A lysine, its long aliphatic stem ending in a positive charge, stands at one side of a mostly helical site on a TIGR04282 family arsenosugar biosynthesis glycosyltransferase from Gammaproteobacteria. Across the site lie an alanine- and leucine-rich helix and the loop that follows it. The binder is a 63-residue minibinder that was never made or assayed, so every structure and outcome described here is a computed prediction.

Target sequence: MLFKYPDLRVLLFAKEPVYGQVKTRLHDAIGVKKAYDLHCSMLRYQVNNILDSGLAPMELWVSGNLGNPVLKSLPMDGHVYQQVGRDLGRRMQSAVVAAKSRSDAVVLVGTDCPSVDREYLESALELLSAGRQLVIGPAEDGGYVLLGIRENLPRLFEDIPWGTDKVLPLTLERANQLKLDIELLPSRWDVDRPEDLARLATLNPPLGLDGCG

Starting binder sequence: MKKEEALKALRKVFKKKGGDENQERVFEFFEPYLKKVLESGDKDPEEVLKQFEWLLRFLFGDD

Predicted structure:
Amino acid sequence: MLFKYPDLRVLLFAKEPVYGQVKTRLHDAIGVKKAYDLHCSMLRYQVNNILDSGLAPMELWVSGNLGNPVLKSLPMDGHVYQQVGRDLGRRMQSAVVAAKSRSDAVVLVGTDCPSVDREYLESALELLSAGRQLVIGPAEDGGYVLLGIRENLPRLFEDIPWGTDKVLPLTLERANQLKLDIELLPSRWDVDRPEDLARLATLNPPLGLDGCG
Amino acid sequence: MKKEEALKALRKVFKKKGGDENQERVFEFFEPYLKKVLESGDKDPEEVLKQFEWLLRFLFGDD
């Protein structure tokens, strides 16, 4: 396959789709089954969009059991890896180290972020290709939906209060202390709470709502 | 299709499904987003409405 950025890599970070254990903040609003189906639909959506983009080689990095049938059904051609580390920061750092053996720079994206479309992803890859050290796609809720990283940056991910609105400000502060050139993309949204659900109707291409099967 | 017609159609889909308190809370976010997308003028209103209606049926429909 010919990629626009063959020397870069996109790492999609995903939680294993286990019934009752995903999208738990949505359970009261839409029920456990619909939350599970939504998680699977969003995972397939982002995998397919990144693969169809032709932008860069993709890797799926999973928190949970790689043997899960939903994961096995994805068209990853064996490029599925286990997240390793006691918290999200360590898991991202470990993935960056591993992927850097195969690429010049990496872009990390979560499956909660269907708003990261082809154009947004392309902007991040282009900035990294041009030599930018750190690209951040802010999330509206105070974290980020995307990180583009050229070099291994272990301090960047240390002791971040993941899941809070302090994630982005602390990451920016640490990047400045490390004297990194930071590029911020426009804000994007993720799906975590009931108020986020209506935004799914604005996606292009539309979300396929076929669930986990 | 006019903005007002699209909003009426969306409310009709939601009312037909019947709503408990949690479903009504989620639906409160649908109308502002539909309005925002329609006001941008970037997309065909009928296609926009179809996407919102389909999502409502997915989220609140029977399996």
């Amino acid at each position: 396959m010919l990629f626009k950025y063959p020397d870069l890599r996109v790492l999609l970070f995903a939680k294993e789709p286990v019934y009752g254990q995903v999208k738990t903040r949505l359970h009261d609003a839409i029920g456990v089954k619909k939350a599970y189906d939504l998680h699977c639909s969003m995972l397939r959506y982002q995998v397919n969009n990144i693969l169809d983009s032709g932008l860069a080689p993709m890797e799926l990095w999973v928190s949970g059991n790689l043997g899960n049938p939903v994961l096995k059904s994805l068209p990853m051609d064996g490029h599925v890896y286990q997240q390793v580390g006691r918290d999200l920061g360590r898991r991202m750092q470990s993935a960056v180290v591993a992927a850097k053996s195969r690429s010049d720079a990496v872009v990390l994206v979560g499956t909660d972020c269907p708003s990261v479309d082809r154009e947004y992803l392309e902007s991040a890859l282009e900035l990294l290709s041009a030599g930018r050290q750190l690209v951040i796609g802010p999330a509206e809720d105070g974290g980020y939906v995307l990180l583009g990283i050229r070099e291994n940056l272990p301090r960047l991910f240390e002791d971040i209060p993941w899941g809070t609105d302090k994630v982005l400000p602390l990451t920016l502060e640490r990047a400045n202390q490390l004297k990194l050139d930071i590029e911020l993309l426009p804000s994007r949204w993720d799906v975590d709470r009931p108020e986020d659900l209506a935004r799914l109707a604005t996606l292009n291409p539309p979300l396929g709502l076929d669930g986990c099967g | 299709m006019k903005k007002e017609e699209a909003l009426k159609a969306l409310r009709k889909v939601f009312k037909k499904k019947g709503g408990d308190e949690n479903q009504e809370r989620v639906f409160e976010f649908f109308e502002p987003y539909l309005k925002k997308v329609l006001e941008s003028g970037d997309k065909d209103p009928e296609e926009v409405l179809k996407q919102f209606e389909w999502l409502l049926r997915f989220l609140f429909g029977d399996d």

The lysine is target Lys34. In the starting model it hydrogen bonds to the backbone of binder Phe58 and forms a salt bridge with binder Asp63. Binder helices 2 and 3 both lie against the target helix running from Pro194 to Thr202. All substitutions below are in the binder, and each variant is compared with the reference, the best design up to that point.

Variant 1 combines Tyr33Thr with Lys43Arg and outperforms the starting design in silico. Tyr33, in helix 2, lies against target Ala198 and Arg199 and hydrogen bonds to the latter, whereas the smaller threonine reaches only Ala198. Loop residue Arg43 keeps the lysine's hydrogen bond to the backbone of target Thr202, and binder Phe60 newly meets target Ile30. The Arg199 bond thus appears dispensable, although neither substitution can be credited alone. Both are carried forward.

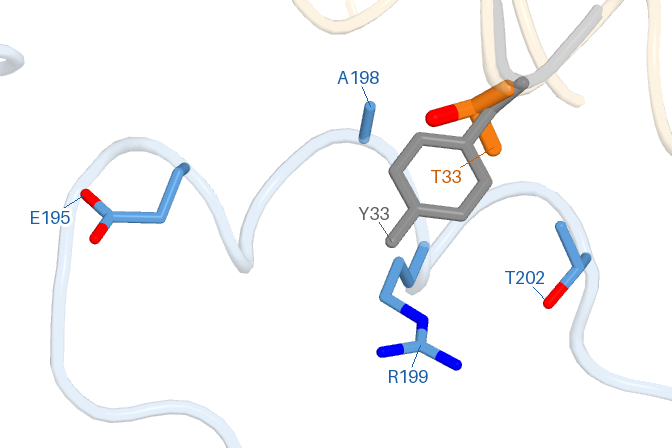
Tyr33Thr beside target Glu195, Ala198, Arg199 and Thr202, with the old side chain in gray, the new one in orange and target residues in blue. Throughout, dashed lines are the polar contacts of just the one model drawn; the text goes by what most predictions agree on, which may be fewer bonds.

Variant 2 carries Phe29Asp, Gln51Leu and Asp63Asn, and its predicted binding is greatly reduced. No reliable complex emerges, so explanations rest on the reference. Aspartate would place a negative charge where Phe29 touches target Glu195. Leucine cannot reproduce the hydrogen bonds that a glutamine side chain offers to the backbone of target Ala201 and Leu203, and asparagine forfeits the salt bridges to target Lys33 and Lys34.

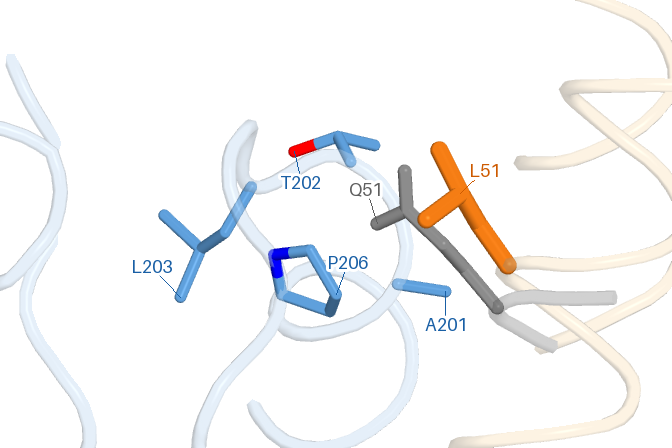
Gln51Leu with target Ala201, Thr202, Leu203 and Pro206.

With Phe58Ser, Leu59Lys and Asp63Trp, variant 3 scores far below the reference and cannot be placed on the target with confidence. At the end of helix 3, Phe58 ordinarily covers target Asp37 and Leu38, while Leu59 sits against target Ile30 and Leu197. Shrinking the first and charging the second probably spoils this largely nonpolar contact. The terminal salt bridges are also forfeited.

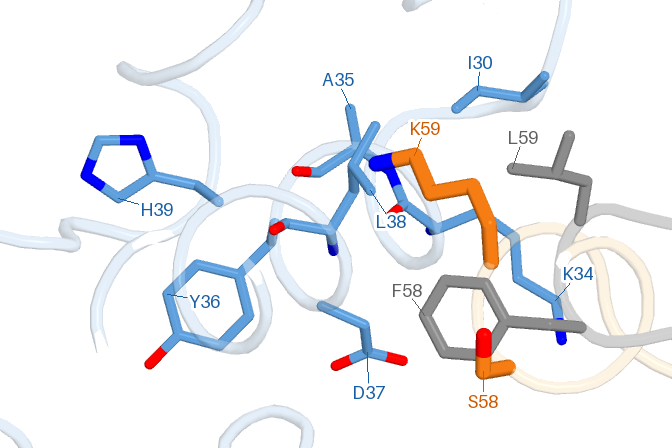
Phe58Ser and Leu59Lys laid onto the reference pose, near target Ile30, Lys34, Asp37 and Leu38.

Phe29Lys, Arg43Asn and Asp63Glu make up variant 4, which is predicted to bind much more weakly. Its binding mode is unresolved. Lysine could in principle pair with target Glu195, and glutamate preserves the charge facing target Lys33 and Lys34. Asparagine, however, may be too short to reach the backbone of target Thr202 as Arg43 does.

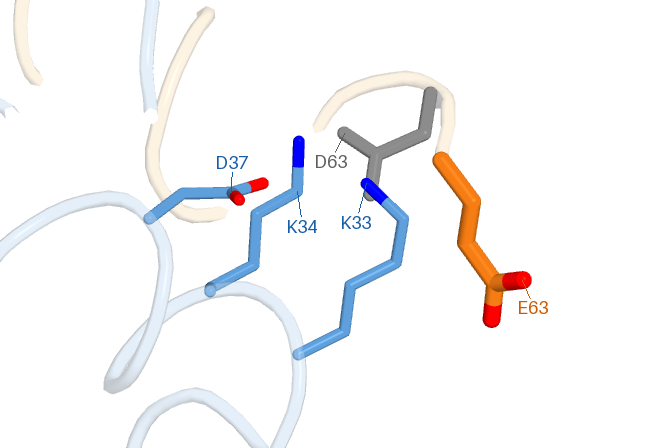
Asp63Glu with target Lys33, Lys34 and Asp37.

In variant 5, Phe30Tyr, Arg43Lys and Phe58Asp are together predicted to be strongly deleterious. The model finds no dependable pose. Lys43 makes the same hydrogen bond as arginine in the starting design, so it is an unlikely sole cause. More plausibly, Asp58 puts a carboxylate beside target Asp37 and removes the ring from target Leu38, while Tyr30 brings a hydroxyl to the nonpolar contact with target Ala198.

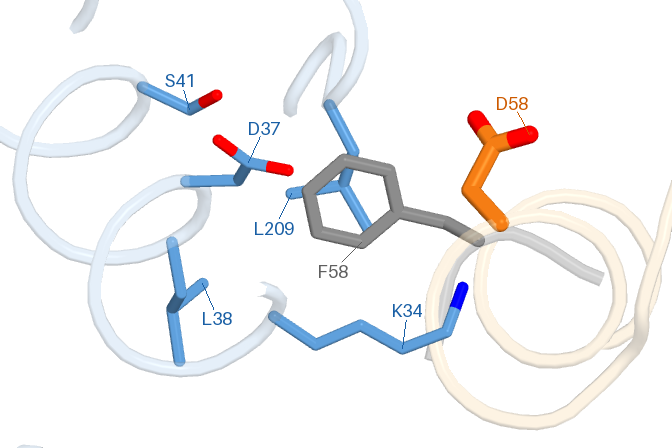
Phe58Asp with target Lys34, Asp37, Leu38, Ser41 and Leu209.

Variant 6 introduces Val26Ile, Thr33Phe and Arg57Gln and underperforms by a wide margin in silico, leaving the complex uncertain. Val26 fits against target Pro194 and Leu197, where an extra carbon could cause crowding. Phe33 restores a ring over target Ala198 without the hydrogen-bonding ability of either tyrosine or threonine. Arg57 only grazes target Lys34, so little direct contact is at stake there.

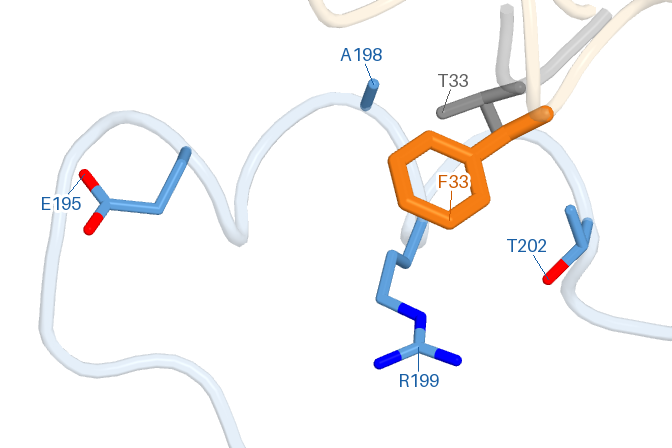
Thr33Phe with target Glu195, Ala198, Arg199 and Thr202.

For variant 7, comprising Leu7Val, Phe29Asn and Trp54Leu, predicted binding is improved. Asn29 keeps the contact with target Glu195 and adds a hydrogen bond to its backbone, suggesting that a small neutral amide suits this polar spot. Leu54 gives up most of the tryptophan's contact with target Leu209, and binder Phe30 extends to target Leu197. Position 7, in helix 1, has no persistent target contact in either form. This variant becomes the reference.

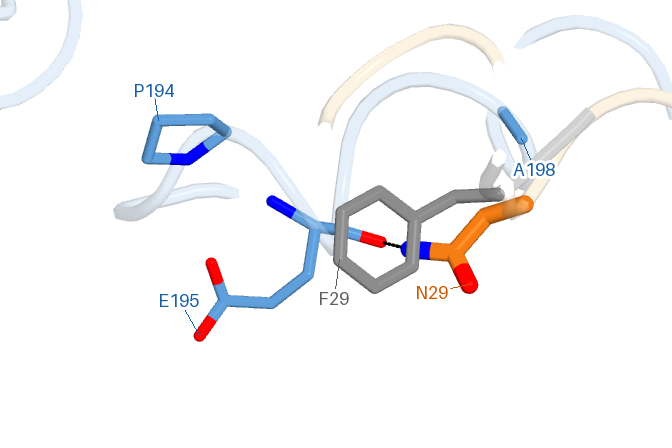
Phe29Asn with target Pro194, Glu195 and Ala198.

Arg43Ser, Leu54Ile and Phe58Met place variant 8 far below the reference in computed binding. The short serine loses the hydrogen bond to target Thr202, and binder Val37 also leaves that residue. Met58 turns to target Leu207 and Leu209, giving up Asp37, Leu38 and the backbone bond to Lys34. Ile54 rests more fully on target Leu209, which apparently does not offset losses on both sides of the site.

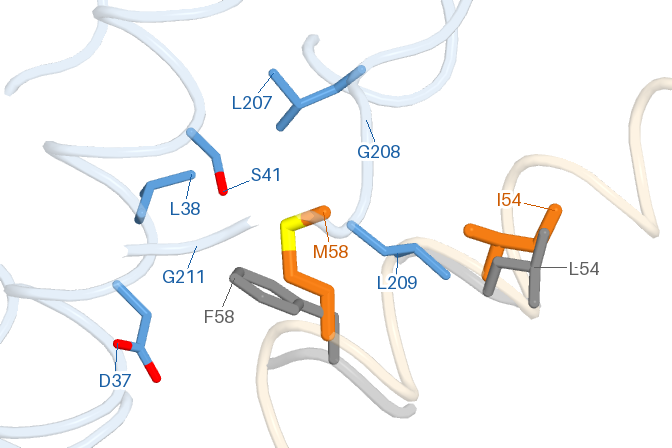
Phe58Met and Leu54Ile with target Asp37, Leu38, Ser41, Leu207 and Leu209.

Variant 9 brings together Lys36Gln, Asp62Pro and Asp63Trp and is predicted to bind more tightly. The two terminal aspartates only brush target Lys34 in the reference, and none of the new residues makes a lasting target contact. The contacts therefore do not explain the gain, but they indicate that an acidic tail is unnecessary. They also make Asp63Trp a less likely cause of the result in variant 3. All three substitutions are retained.

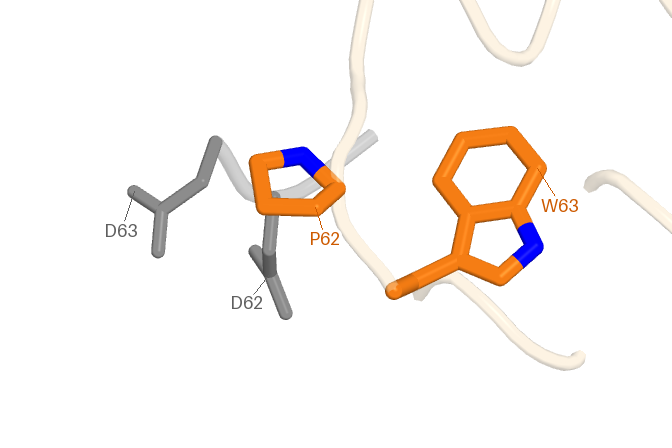
Asp62Pro and Asp63Trp, with the old binder laid onto the new pose and no target residue close enough to be drawn.

Variant 10, with Arg25Lys, Glu28Arg and Asn29Asp, underperforms the reference in silico. Positions 25 and 28 have no stable target contacts before or after. Asp29 leaves target Glu195 and only skims Ala198, consistent with repulsion between carboxylates. Binder Asn22 loses its hydrogen bond to the backbone of target Asp28, Val26 leaves target Leu197, and Leu59 trades target Ile30 for Leu38. New contacts from binder Phe58 and Gly61 do not appear to compensate.

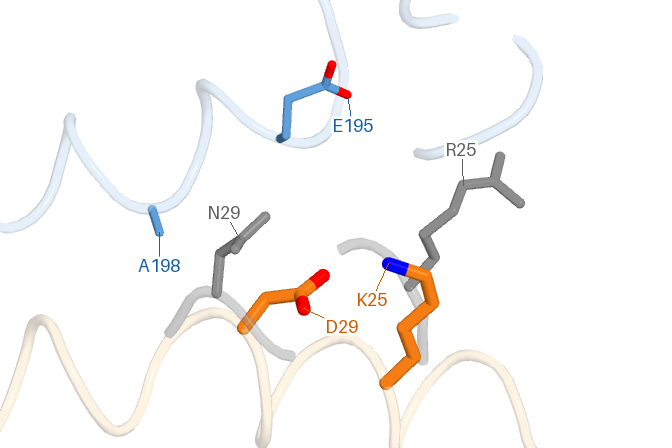
Asn29Asp and Arg25Lys with target Glu195 and Ala198.

Arg43Ile, Leu55Phe and Phe58Met, combined in variant 11, sharply reduce predicted binding. No credible pose is obtained. Isoleucine has no side-chain donor to replace the bond from Arg43 to target Thr202. Phenylalanine may fit poorly where Leu55 meets target Leu200 and Ala201, and methionine again removes the ring that spans target Asp37, Leu38 and Leu209.

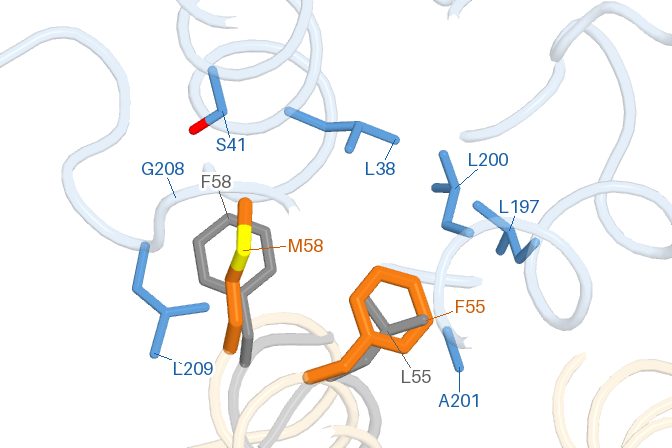
Phe58Met and Leu55Phe with target Leu38, Leu197, Leu200, Ala201 and Leu209.

Variant 12 contains Asn22Asp, Leu55Ile and Phe58Leu and scores well below the reference, a large drop. Asp22 still touches target Asp28 but, lacking an amide donor, no longer hydrogen bonds to its backbone. Leu58 keeps target Lys34 and Leu209 yet loses Asp37 and Leu38, so hydrophobicity alone seems insufficient here. Ile55 preserves the leucine's contacts and adds target Leu207, offering no obvious reason for the decline.

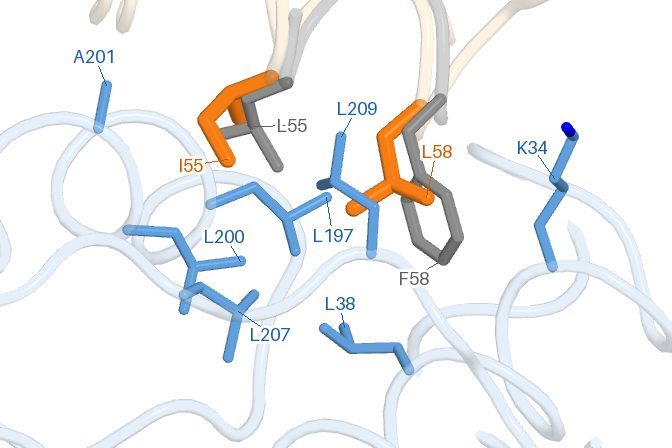
Phe58Leu and Leu55Ile with target Lys34, Leu38, Leu200, Ala201, Leu207 and Leu209.

In variant 13, the set Asn29Arg, Phe30Ile and Gly61Trp is predicted to be highly deleterious. Arg29 forms a salt bridge with target Glu195 but also approaches the like charge of target Arg193. Ile30 of the binder touches target Leu197 and Ala198, and Trp61, like the glycine, hardly reaches target Lys34. Meanwhile, binder Val26 loses target Leu197 and Phe58 loses target Leu38. The new ion pair may come at the cost of repulsion and displaced packing.

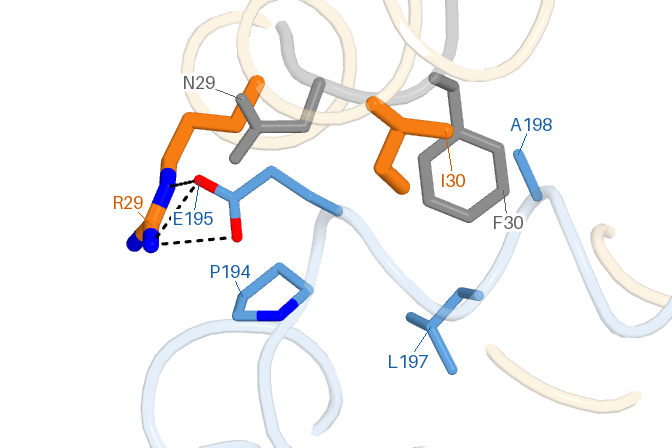
Asn29Arg and Phe30Ile near target Pro194, Glu195, Leu197 and Ala198, with the old binder laid onto the new pose.

Variant 14 applies Phe30Leu, Leu55Val and Leu59Phe and is predicted to bind far more weakly, with no trustworthy arrangement of the chains. All three positions stay hydrophobic, but the side chains shrink over target Ala198 and over Leu200 and Ala201, and grow against target Ile30 and Leu197. This surface seems to select for shape as well as nonpolar character.

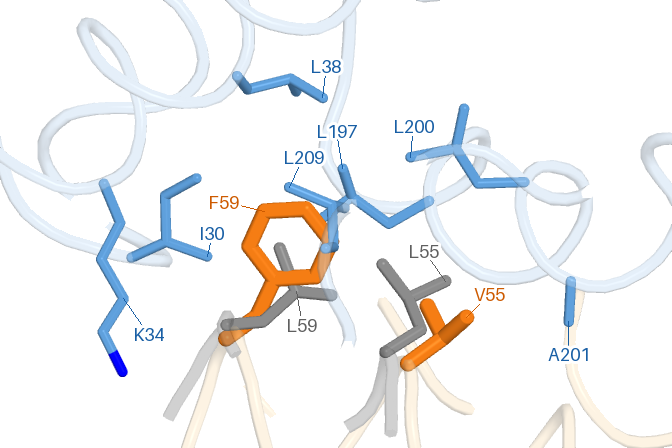
Leu59Phe and Leu55Val with target Ile30, Leu38, Leu197, Leu200 and Ala201.

Pairing Gln51Trp with Leu54Met, variant 15 underperforms heavily in silico. Trp51 remains on target Pro206, and Met54 increases contact with target Leu209. The losses lie elsewhere: binder Asn22 and Arg43 give up their hydrogen bonds to the target backbone, and Asn29 leaves target Glu195. Added bulk on helix 3 may shift the whole binder away from these partners.

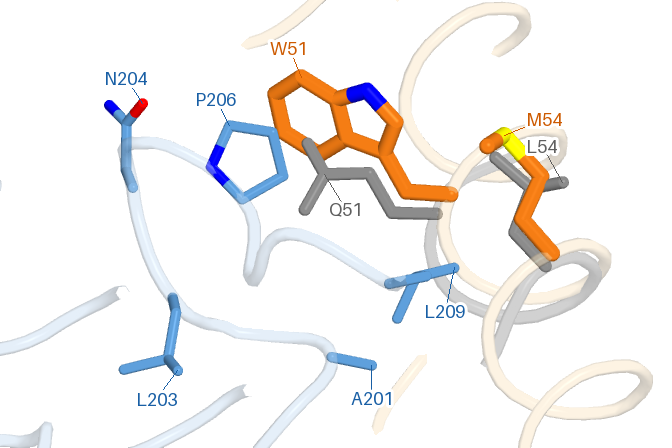
Gln51Trp and Leu54Met with target Ala201, Leu203, Asn204, Pro206 and Leu209.

With Glu39Ala and Val48Thr in variant 16, predicted binding is essentially unchanged. Neither position, in helices 2 and 3 respectively, engages the target consistently before or after substitution, and the only addition is a contact between binder Gln51 and target Ala201. The reference stays as it is.

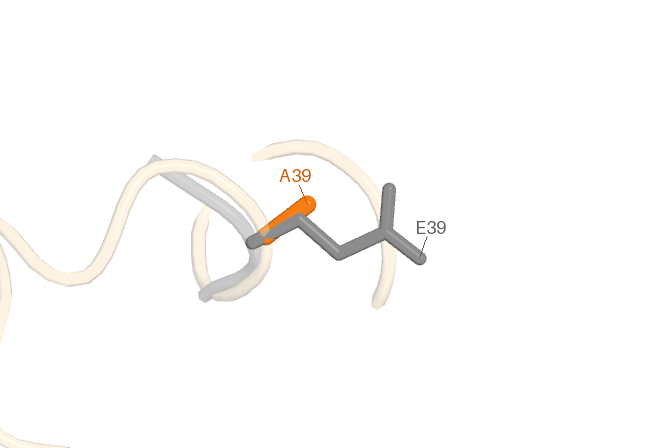
Glu39Ala, with no target residue close enough to be drawn.

The best design overall is variant 9, which has a confidently modelled interface and is predicted to bind much more tightly than the starting design. It carries Leu7Val, Phe29Asn, Tyr33Thr, Lys36Gln, Lys43Arg, Trp54Leu, Asp62Pro and Asp63Trp.

Final binder sequence: MKKEEAVKALRKVFKKKGGDENQERVFENFEPTLKQVLESGDRDPEEVLKQFELLLRFLFGPW

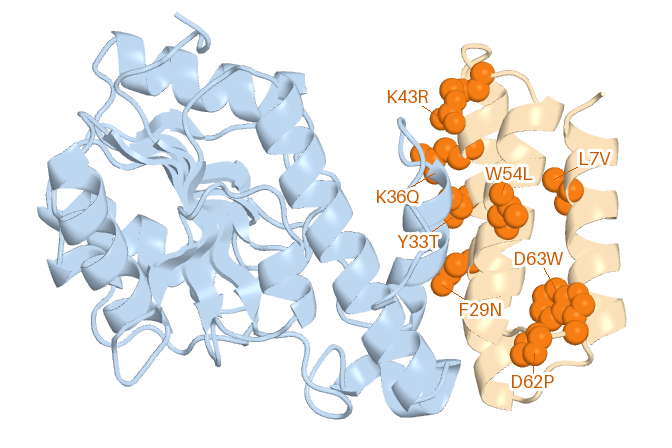
The final complex, with the target in pale blue, the binder in pale orange and side chains that differ from the start as orange spheres.

Because substitutions always came in groups, preferences at single positions remain inferences. The predictions favor a closely fitted nonpolar center on the binder: Val26 on target Leu197, Phe30 on Ala198, Val37 on Thr202, Phe52 on Ala201 and Thr202, Leu55 on Leu200 and Ala201, and Leu59 and Phe60 on Ile30. At binder position 58 they favor an aromatic ring spanning target Asp37, Leu38 and Leu209, with its backbone bonded to Lys34. Every variant that replaces binder Val26, Phe30, Leu55, Phe58 or Leu59 falls far behind, even when the replacement is hydrophobic.

Around this center, the predictions favor donors that reach the target backbone: an amide at binder position 22 for target Asp28, and a long basic side chain at 43 for target Thr202. They also favor modest, uncharged polar residues, with binder Asn29 by target Glu195, Thr33 over Ala198 and Gln51 by Pro206. They disfavor charge of either sign at binder position 29, acids at 22 and 58, short or nonpolar side chains at 43, and hydrophobic replacements at 51. A salt bridge to target Lys34 appears unnecessary, and new contacts seem to be worth little when they displace the existing packing and backbone hydrogen bonds.